# Fitting a helical minibinder to a DUF5615 surface

This site on a DUF5615 domain-containing protein from Cytophagales poses a mixed chemical problem. Its phenylalanines offer greasy surface to bury, but they lie among arginines and lysines that need water or polar partners. Here, an 88-residue minibinder faced both with its second and third helices. All the structures and binding outcomes below were computed, and none was measured.

Target sequence: MIELLADENVEGRVIRLLRSEGYTVTSIQETLGGVADETVLKTAVSSATVLLTGDSDFGKLHFQKGHIHSGILFYRLPKITSEEKGQIILRTLRDYSDKLINAFTVVTAKKVRIRKL

Starting binder: SRKERIRRRKRRLLEKYKRKYERELRREIAGLSEKDRREIEEEMRNKFDWFIEDYEKYYGDAEVSEEKIEEDVEMVAEFIRAVIEEYQ

A model of the two together, with the target as the first chain:
């Protein structure tokens, strides 16, 4: 079962939607005022944990936090509401499921690009 | 030294694949306006430069295969393709 680690820039409405649909989502924003605590993150990570991020600093998260996740789901969805972002991310999780593990995935309004790591 | 050779090799390969993917991306935006191309070029330059700096910081003296380096640089290109999509 895929689990999510949401970086500090993931909107709260997105996180709440995913949790309401049964996903385990660990939010970096909810820990220590939005600063990642490596100890907390280590306890939340599994072989099925995918980093969820909407920020352009994804490379920093990939390398500095790469030992605490098993894939990255990056969404670039400007100009739509957080609710709409949540629905697109939810659909991506449902449609691709375990294919997102150990993958670098880029979600836009037009397509989902998946590259295995 | 051996450590210096490892770091120089990694940097050389990072720059090699940065230039490869920048060339591909420039072809992908050739049909866009000059203004749009300049915006994408700036994003491209910033993302590759920051990526390479973080890469070197993370891997330090560790050896990394050429295949892995190419794959990692390709992730940046996929990032930029998502940016390009906004202009199309």
């Amino acid at each position: 079962m895929i689990e999510l680690l949401a970086d500090e820039n993931v909107e709260g409405r997105v996180i709440r939607l995913l949790r309401s649909e049964g996903y385990t989502v660990t939010s970096i924003q909810e820990t220590l005022g939005g600063v990642a605590d490596e100890t907390v993150l280590k306890t939340a990570v599994s072989s099925a944990t995918v980093l969820l991020t909407g920020d352009s600093d994804f490379g920093k998260l990939h390398f500095q936090k790469g030992h605490i996740h098993s894939g990255i789901l990056f969404y670039r969805l400007p100009k739509i509401t957080s609710e709409e972002k949540g629905q697109i991310i939810l659909r991506t999780l449902r449609d691709y499921s375990d294919k997102l593990i150990n993958a670098f995935t880029v979600v836009t309004a037009k397509k989902v690009r998946i590259r295995k790591l | 030294s051996r450590k210096e050779r490892i770091r120089r090799r990694k940097r050389r390969l990072l720059e090699k694949y940065k230039r490869k993917y920048e060339r591909e991306l420039r072809r992908e935006i050739a049909g866009l306006s000059e203004k749009d191309r300049r915006e994408i070029e700036e994003e491209m330059r910033n993302k590759f430069d920051w990526f390479i700096e973080d890469y070197e910081k993370y891997y330090g003296d560790a050896e990394v295969s050429e295949e892995k380096i190419e794959e990692d640089v390709e992730m940046v290109a996929e990032f930029i393709r998502a940016v390009i999509e906004e202009y199309q």

At the start, the aromatic residues of helix 2 gathered around target F63. Helix 3 set M75 and F79 against other target rings, and its glutamates paired with target R76, R113 and R115.

Each variant was compared with the parent sequence, meaning the best design up to that point, and only improvements were carried forward. Residues belong to the binder unless marked as the target's.

## E85->I

The E85->I variant's predicted grip on the target was looser than before. On helix 3, E85 had hydrogen-bonded to target T108 and formed a salt bridge with target R113. Isoleucine can do neither, which may explain why this binder could not be placed reliably.

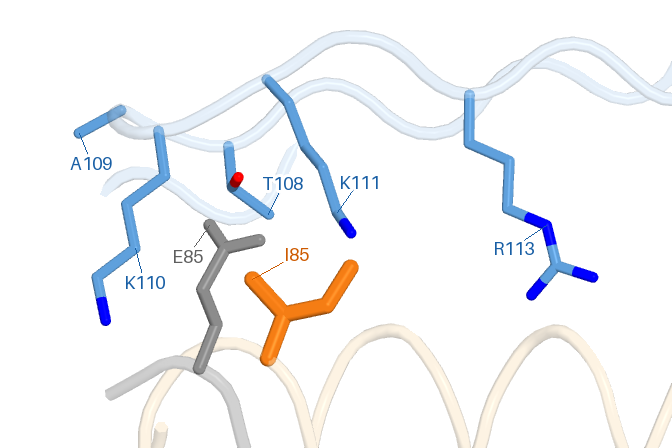
E85->I near target T108, K110 and R113, with the old side chain gray, the new one orange and target residues blue. In every panel, a dashed line is a polar contact in that particular model; the discussion ignores those that don't recur across predictions.

## K47->A, E71->D and E86->D

With K47->A, E71->D and E86->D, modelled engagement was comparable to the parent's, though in a different pose. A47 lost lysine's hydrogen bonding to target S56 and lay against target F63. D86 left target R76 for S56, while D71 paired with target K111. The new interactions may have offset the lost ones.

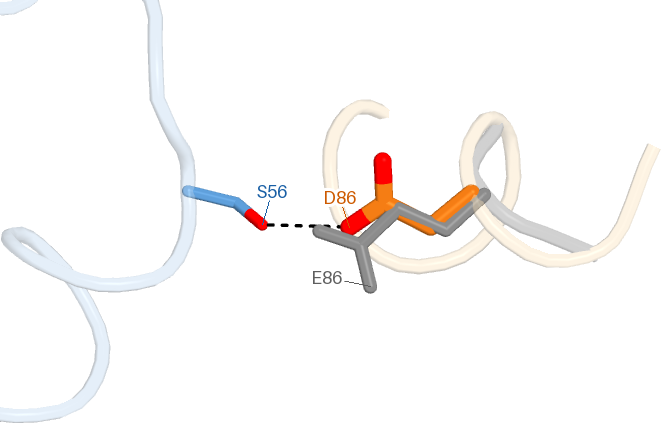
E86->D beside target S56, with the old binder laid onto the new pose.

## E71->R

The computed interface for E71->R was better than that of the parent sequence. This helix 3 glutamate had only grazed target R115, whereas arginine rested against target L117, and E78 gained contact with target F104. Arginine's reach plausibly mattered more than its charge on this basic surface. R71 was carried forward.

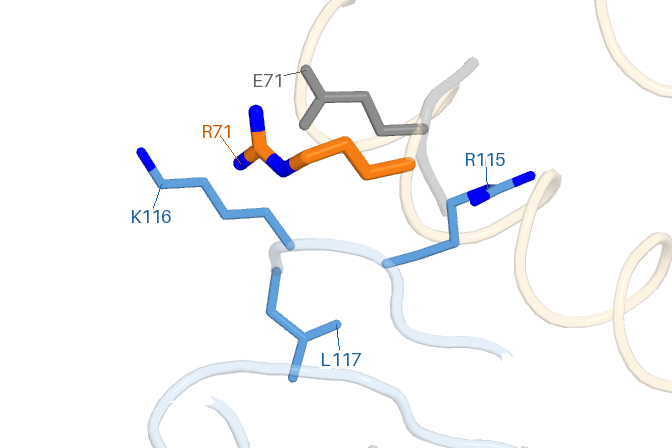
E71->R with target R115, K116 and L117.

## K47->N and R81->Q

Predicted affinity for the K47->N and R81->Q variant went down. On helix 2, position 47 moved its hydrogen bond from the backbone of target S56 to that of target F58, while position 81 stayed at the fringe of target R113. Packing was gained elsewhere, so the contacts do not readily explain the decline.

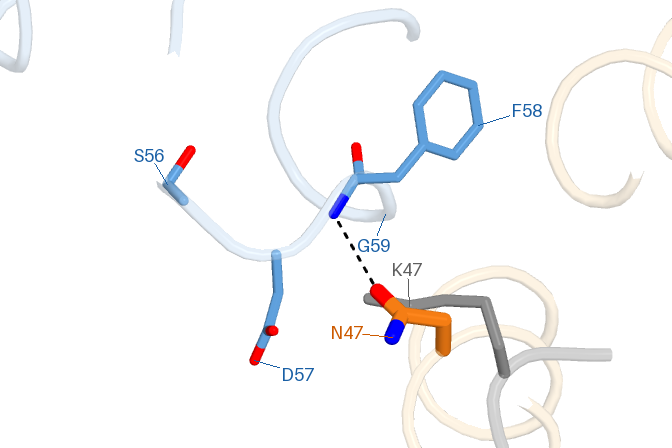
K47->N beside target S56, D57, F58 and G59.

## Y58->M, E78->D and A82->Y

Introduced together, Y58->M, E78->D and A82->Y greatly loosened predicted binding and left no dependable pose. Y58 had engaged target F63, and E78 had paired with target R115. Losing the ring, shortening the acid or crowding a tyrosine into alanine's space could each have contributed.

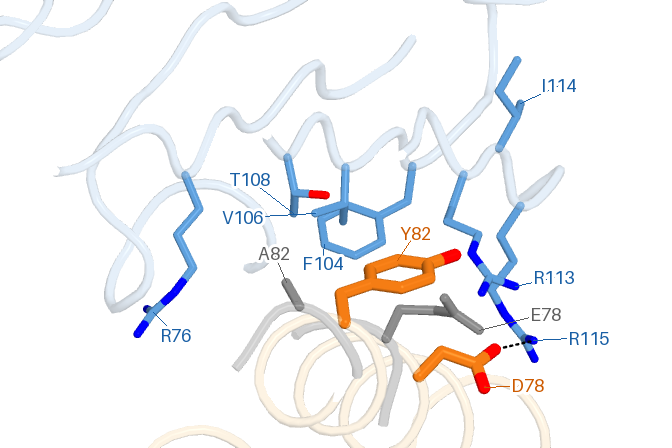
A82->Y and E78->D among target R76, F104, R113 and R115.

## Y55->I and E86->A

The prediction for Y55->I with E86->A was much poorer binding. I55 still touched target F63, but F51 slipped off that ring, and A86 could not keep the salt bridge to target R76. Both helices lost interactions, so neither substitution can be blamed alone.

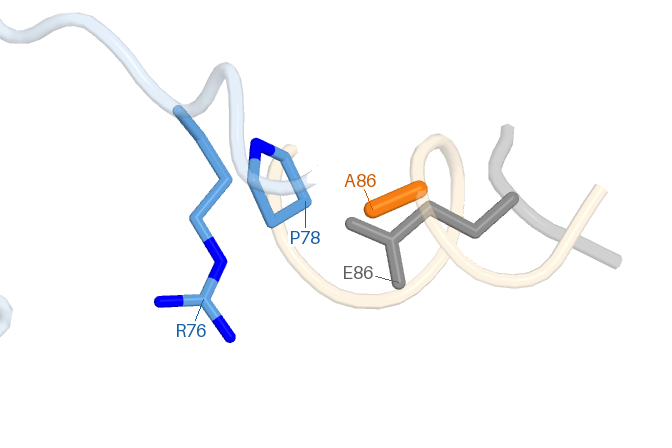
E86->A near target R76 and P78.

## K35->E, K47->L and F51->Y

The K35->E, K47->L and F51->Y variant had a looser modelled hold than its parent. Position 35 made no lasting target contact, and Y51 added a hydrogen bond to target H62. L47 traded a hydrogen bond to the backbone of target S56 for contact with target F58, possibly a poor exchange.

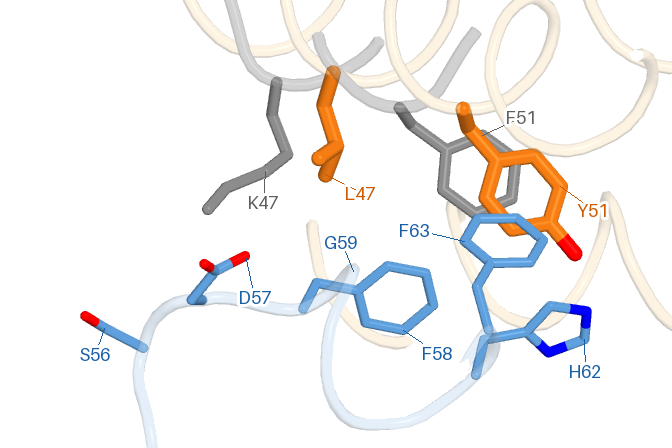
F51->Y and K47->L with target S56, F58, H62 and F63.

## E85->W

E85->W reduced computed engagement with the target. Tryptophan lay across target V106, K111, V112 and R113, but gave up glutamate's hydrogen bonding and salt bridge. The binder also shifted, taking Y55 and Y58 off target F63. A large ring apparently could not make up for those losses.

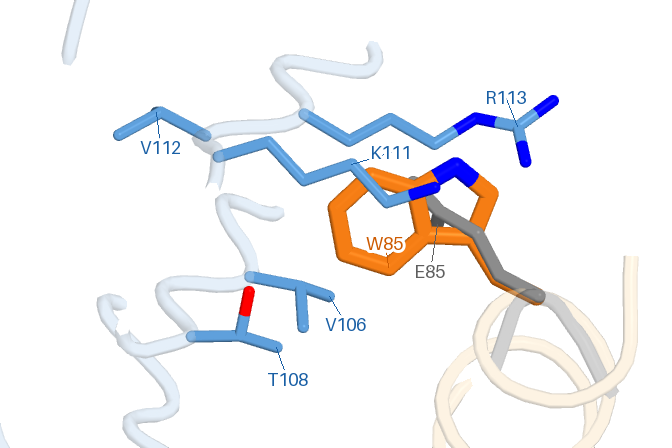
E85->W near target V106, K111 and R113, with the old binder laid onto the new pose.

## W50->R, V76->P and E85->R

The modelled interface for W50->R, V76->P and E85->R was worse than the parent's. R50 gained a salt bridge with target D57, but R85, while still bonded to target T108, put a positive charge beside target R113. That repulsion, or proline's tendency to disrupt a helix, may have outweighed any gain.

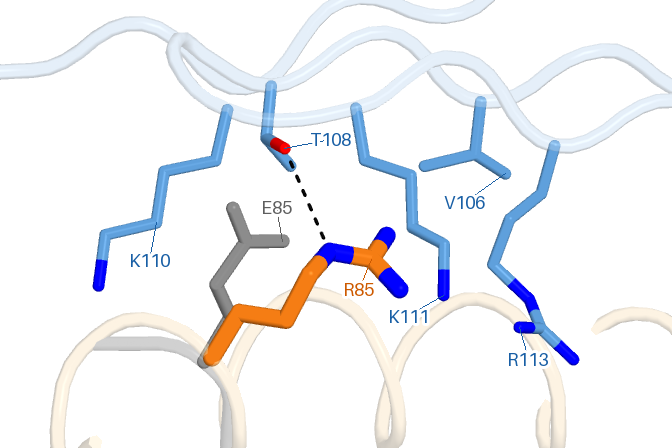
E85->R beside target T108, K111 and R113.

## M75->F

Expected affinity fell with M75->F. Methionine had fitted against target H62, F104 and L117. Phenylalanine exchanged H62 for target F58 and R115, while E78 lost touch with target F104. The bulky, rigid ring may have suited this space less well.

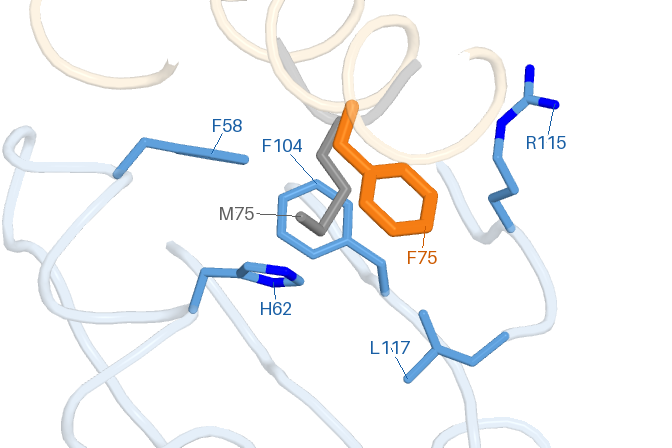
M75->F among target F58, H62, F104, R115 and L117.

## R71->F

Placed in the parent sequence, R71->F loosened predicted binding. Both side chains leaned on target L117, so the contacts leave the difference unexplained. A greasy group alone seemed unable to replace arginine's flexible stem and polar tip.

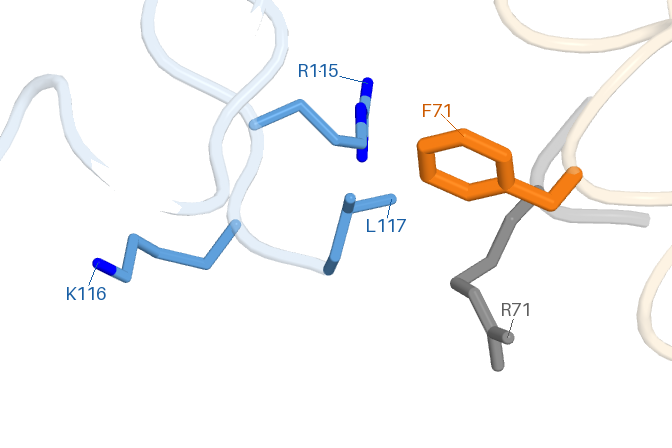
R71->F near target R115, K116 and L117.

## K47->T, D54->K and Y55->F

For K47->T, D54->K and Y55->F, the computed result was poorer binding. K54 removed an acid from beside target D57 and, like F55, touched target F63. The short T47, however, lost the hydrogen bond to target S56, one possible source of the cost.

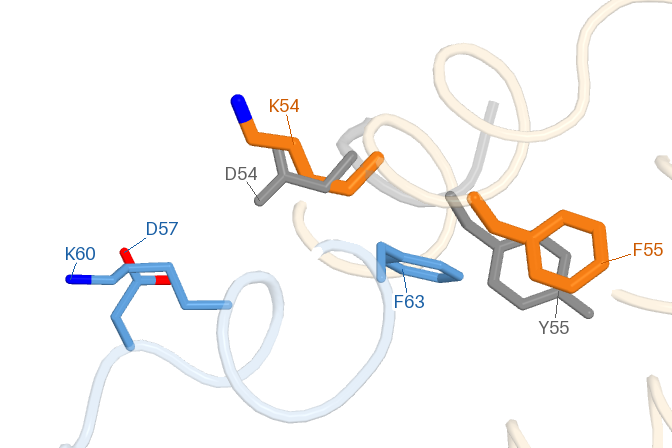
D54->K and Y55->F with target D57, K60 and F63.

## W50->K and Y59->K

The W50->K and Y59->K variant's predicted grip was tighter than before. W50 had lacked a consistent partner, whereas K50 formed a salt bridge with target D57. K59 kept contact with target F63, and Y58 gained a hydrogen bond to target Q64. Better polar pairing along helix 2 is a plausible reason, though neither substitution was tested alone. Both joined the parent sequence.

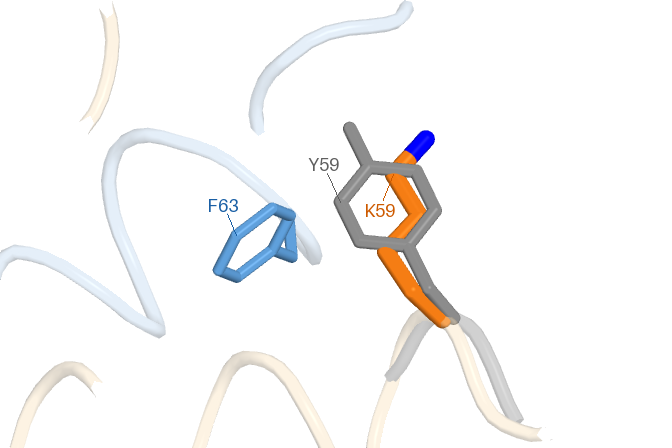
Y59->K beside target F63.

## D54->Y, M75->H and F79->I

Together, D54->Y, M75->H and F79->I improved modelled engagement. Y54 removed a negative charge near target D57 and spread over target G59, K60 and F63. H75 stayed against target F104 while hydrogen-bonding to the backbone of target K116, and I79 nestled among target F58, F74 and F104. Less repulsion and a closer fit may both have helped, and all three substitutions were kept.

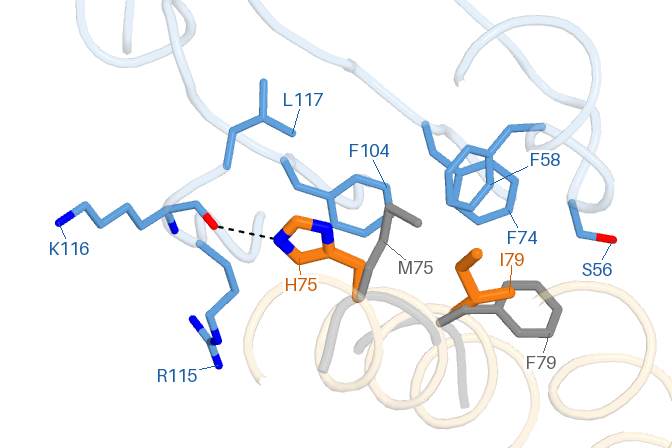
M75->H and F79->I among target F58, F74, F104 and K116.

## K68->R and E85->D

The computed interface for K68->R with E85->D was about equal to the parent's. R68 reached the backbone of target L117. Although shorter than glutamate, D85 kept the hydrogen bond to target T108 and the salt bridge to target R113, suggesting that the carboxylate mattered more than chain length.

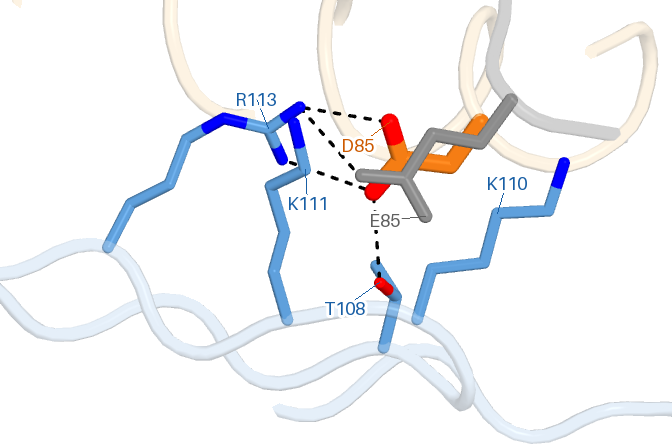
E85->D with target T108, K110, K111 and R113.

## H75->Y, A82->W and E85->W

Predicted affinity dropped steeply with H75->Y, A82->W and E85->W, and no trustworthy pose emerged. Helix 3 had to accommodate larger side chains where H75 had met target F104 and A82 had met target R76, while also losing its acid at 85. Crowding is a reasonable guess.

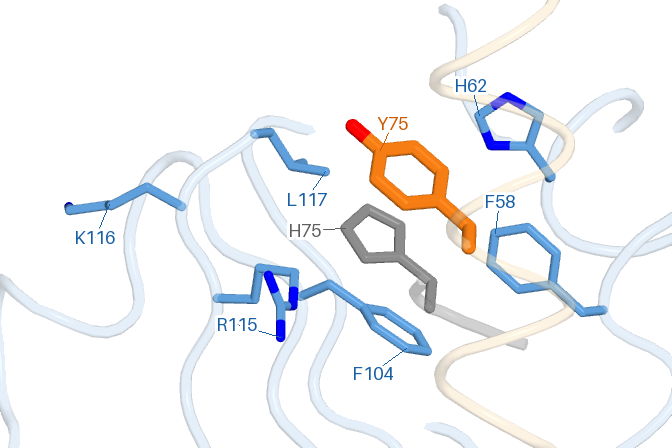
H75->Y near target H62, F104, K116 and L117.

## K59->M

In the parent sequence, K59->M left predicted binding about the same. Methionine lay against target F63 as lysine had. Both are long and flexible, so this contact probably relied on the chain more than the charge.

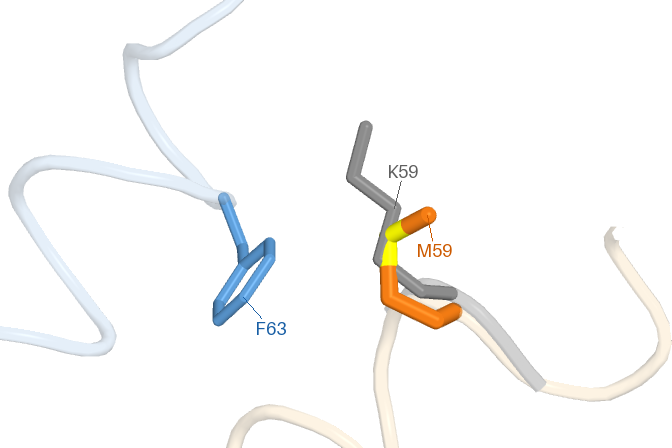
K59->M beside target F63.

## Y54->D, Y55->R and I79->M

Modelled binding was essentially unaffected by Y54->D, Y55->R and I79->M. An acid returned beside target D57, and K50 lost its salt bridge there. However, R55 still met target F63, M79 reached target L61, F74 and F104, and H75 hydrogen-bonded to target H62, perhaps balancing the losses.

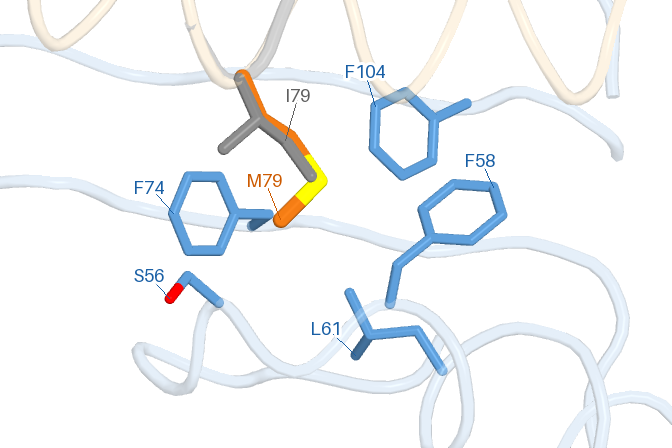
I79->M among target S56, F58, L61, F74 and F104.

## K59->Y, K68->Q and I79->F

The K59->Y, K68->Q and I79->F variant's expected grip was looser than before. Y59 did not maintain contact with target F63, Q68 remained peripheral, and F79 exchanged target F74 and F104 for S56 and R76. The links from K50 to target D57 and from Y58 to target Q64 also disappeared, so the cost may have been spread over both helices.

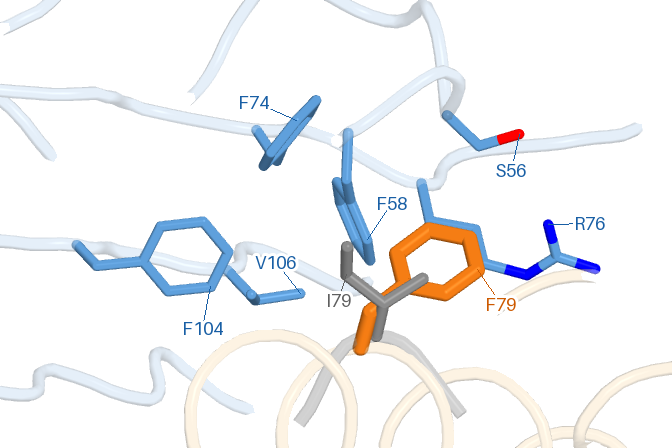
I79->F with target S56, F58, F74, R76 and F104.

## E71->R, W50->K, Y59->K, D54->Y, M75->H and F79->I combined

The best design carried these six substitutions. It had a confidently modelled interface and was predicted to bind far better than the start.

Final binder: SRKERIRRRKRRLLEKYKRKYERELRREIAGLSEKDRREIEEEMRNKFDKFIEYYEKYKGDAEVSEEKIERDVEHVAEIIRAVIEEYQ

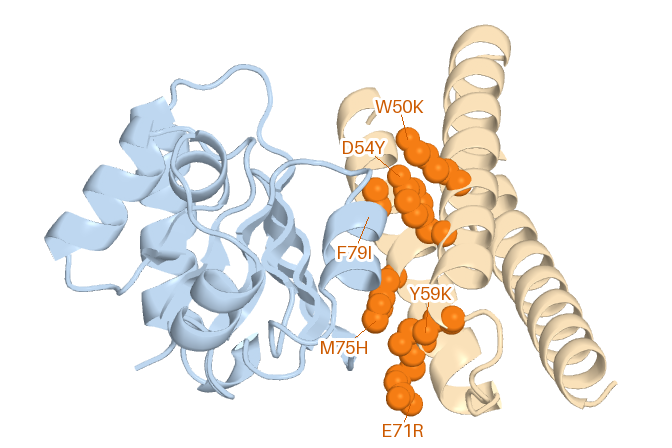
The final complex, with the target pale blue, the binder pale orange and side chains that differ from the start as orange spheres.

## What this target wants

On helix 2, the predictions favor hydrocarbon surface around target F63, supplied here by F51, Y54, Y55, Y58 and a lysine or methionine at 59. Polar partners line that patch, with K47 at target S56 and K50 at target D57, although neither was varied alone.

On helix 3, they favor arginine at 71 over glutamate or phenylalanine. Histidine at 75 and isoleucine or methionine at 79 suited the area around target F104 in the best combinations. Acids at 74, 78, 85 and 86 answer target R115, R113 and R76, with the clearest evidence for a carboxylate at 85.

The predictions argue against hydrophobic replacements at 85 and phenylalanine at 75. More tentatively, since these came with other substitutions, they also discourage large rings at 82, proline within helix 3 and removal of the acid facing target R76.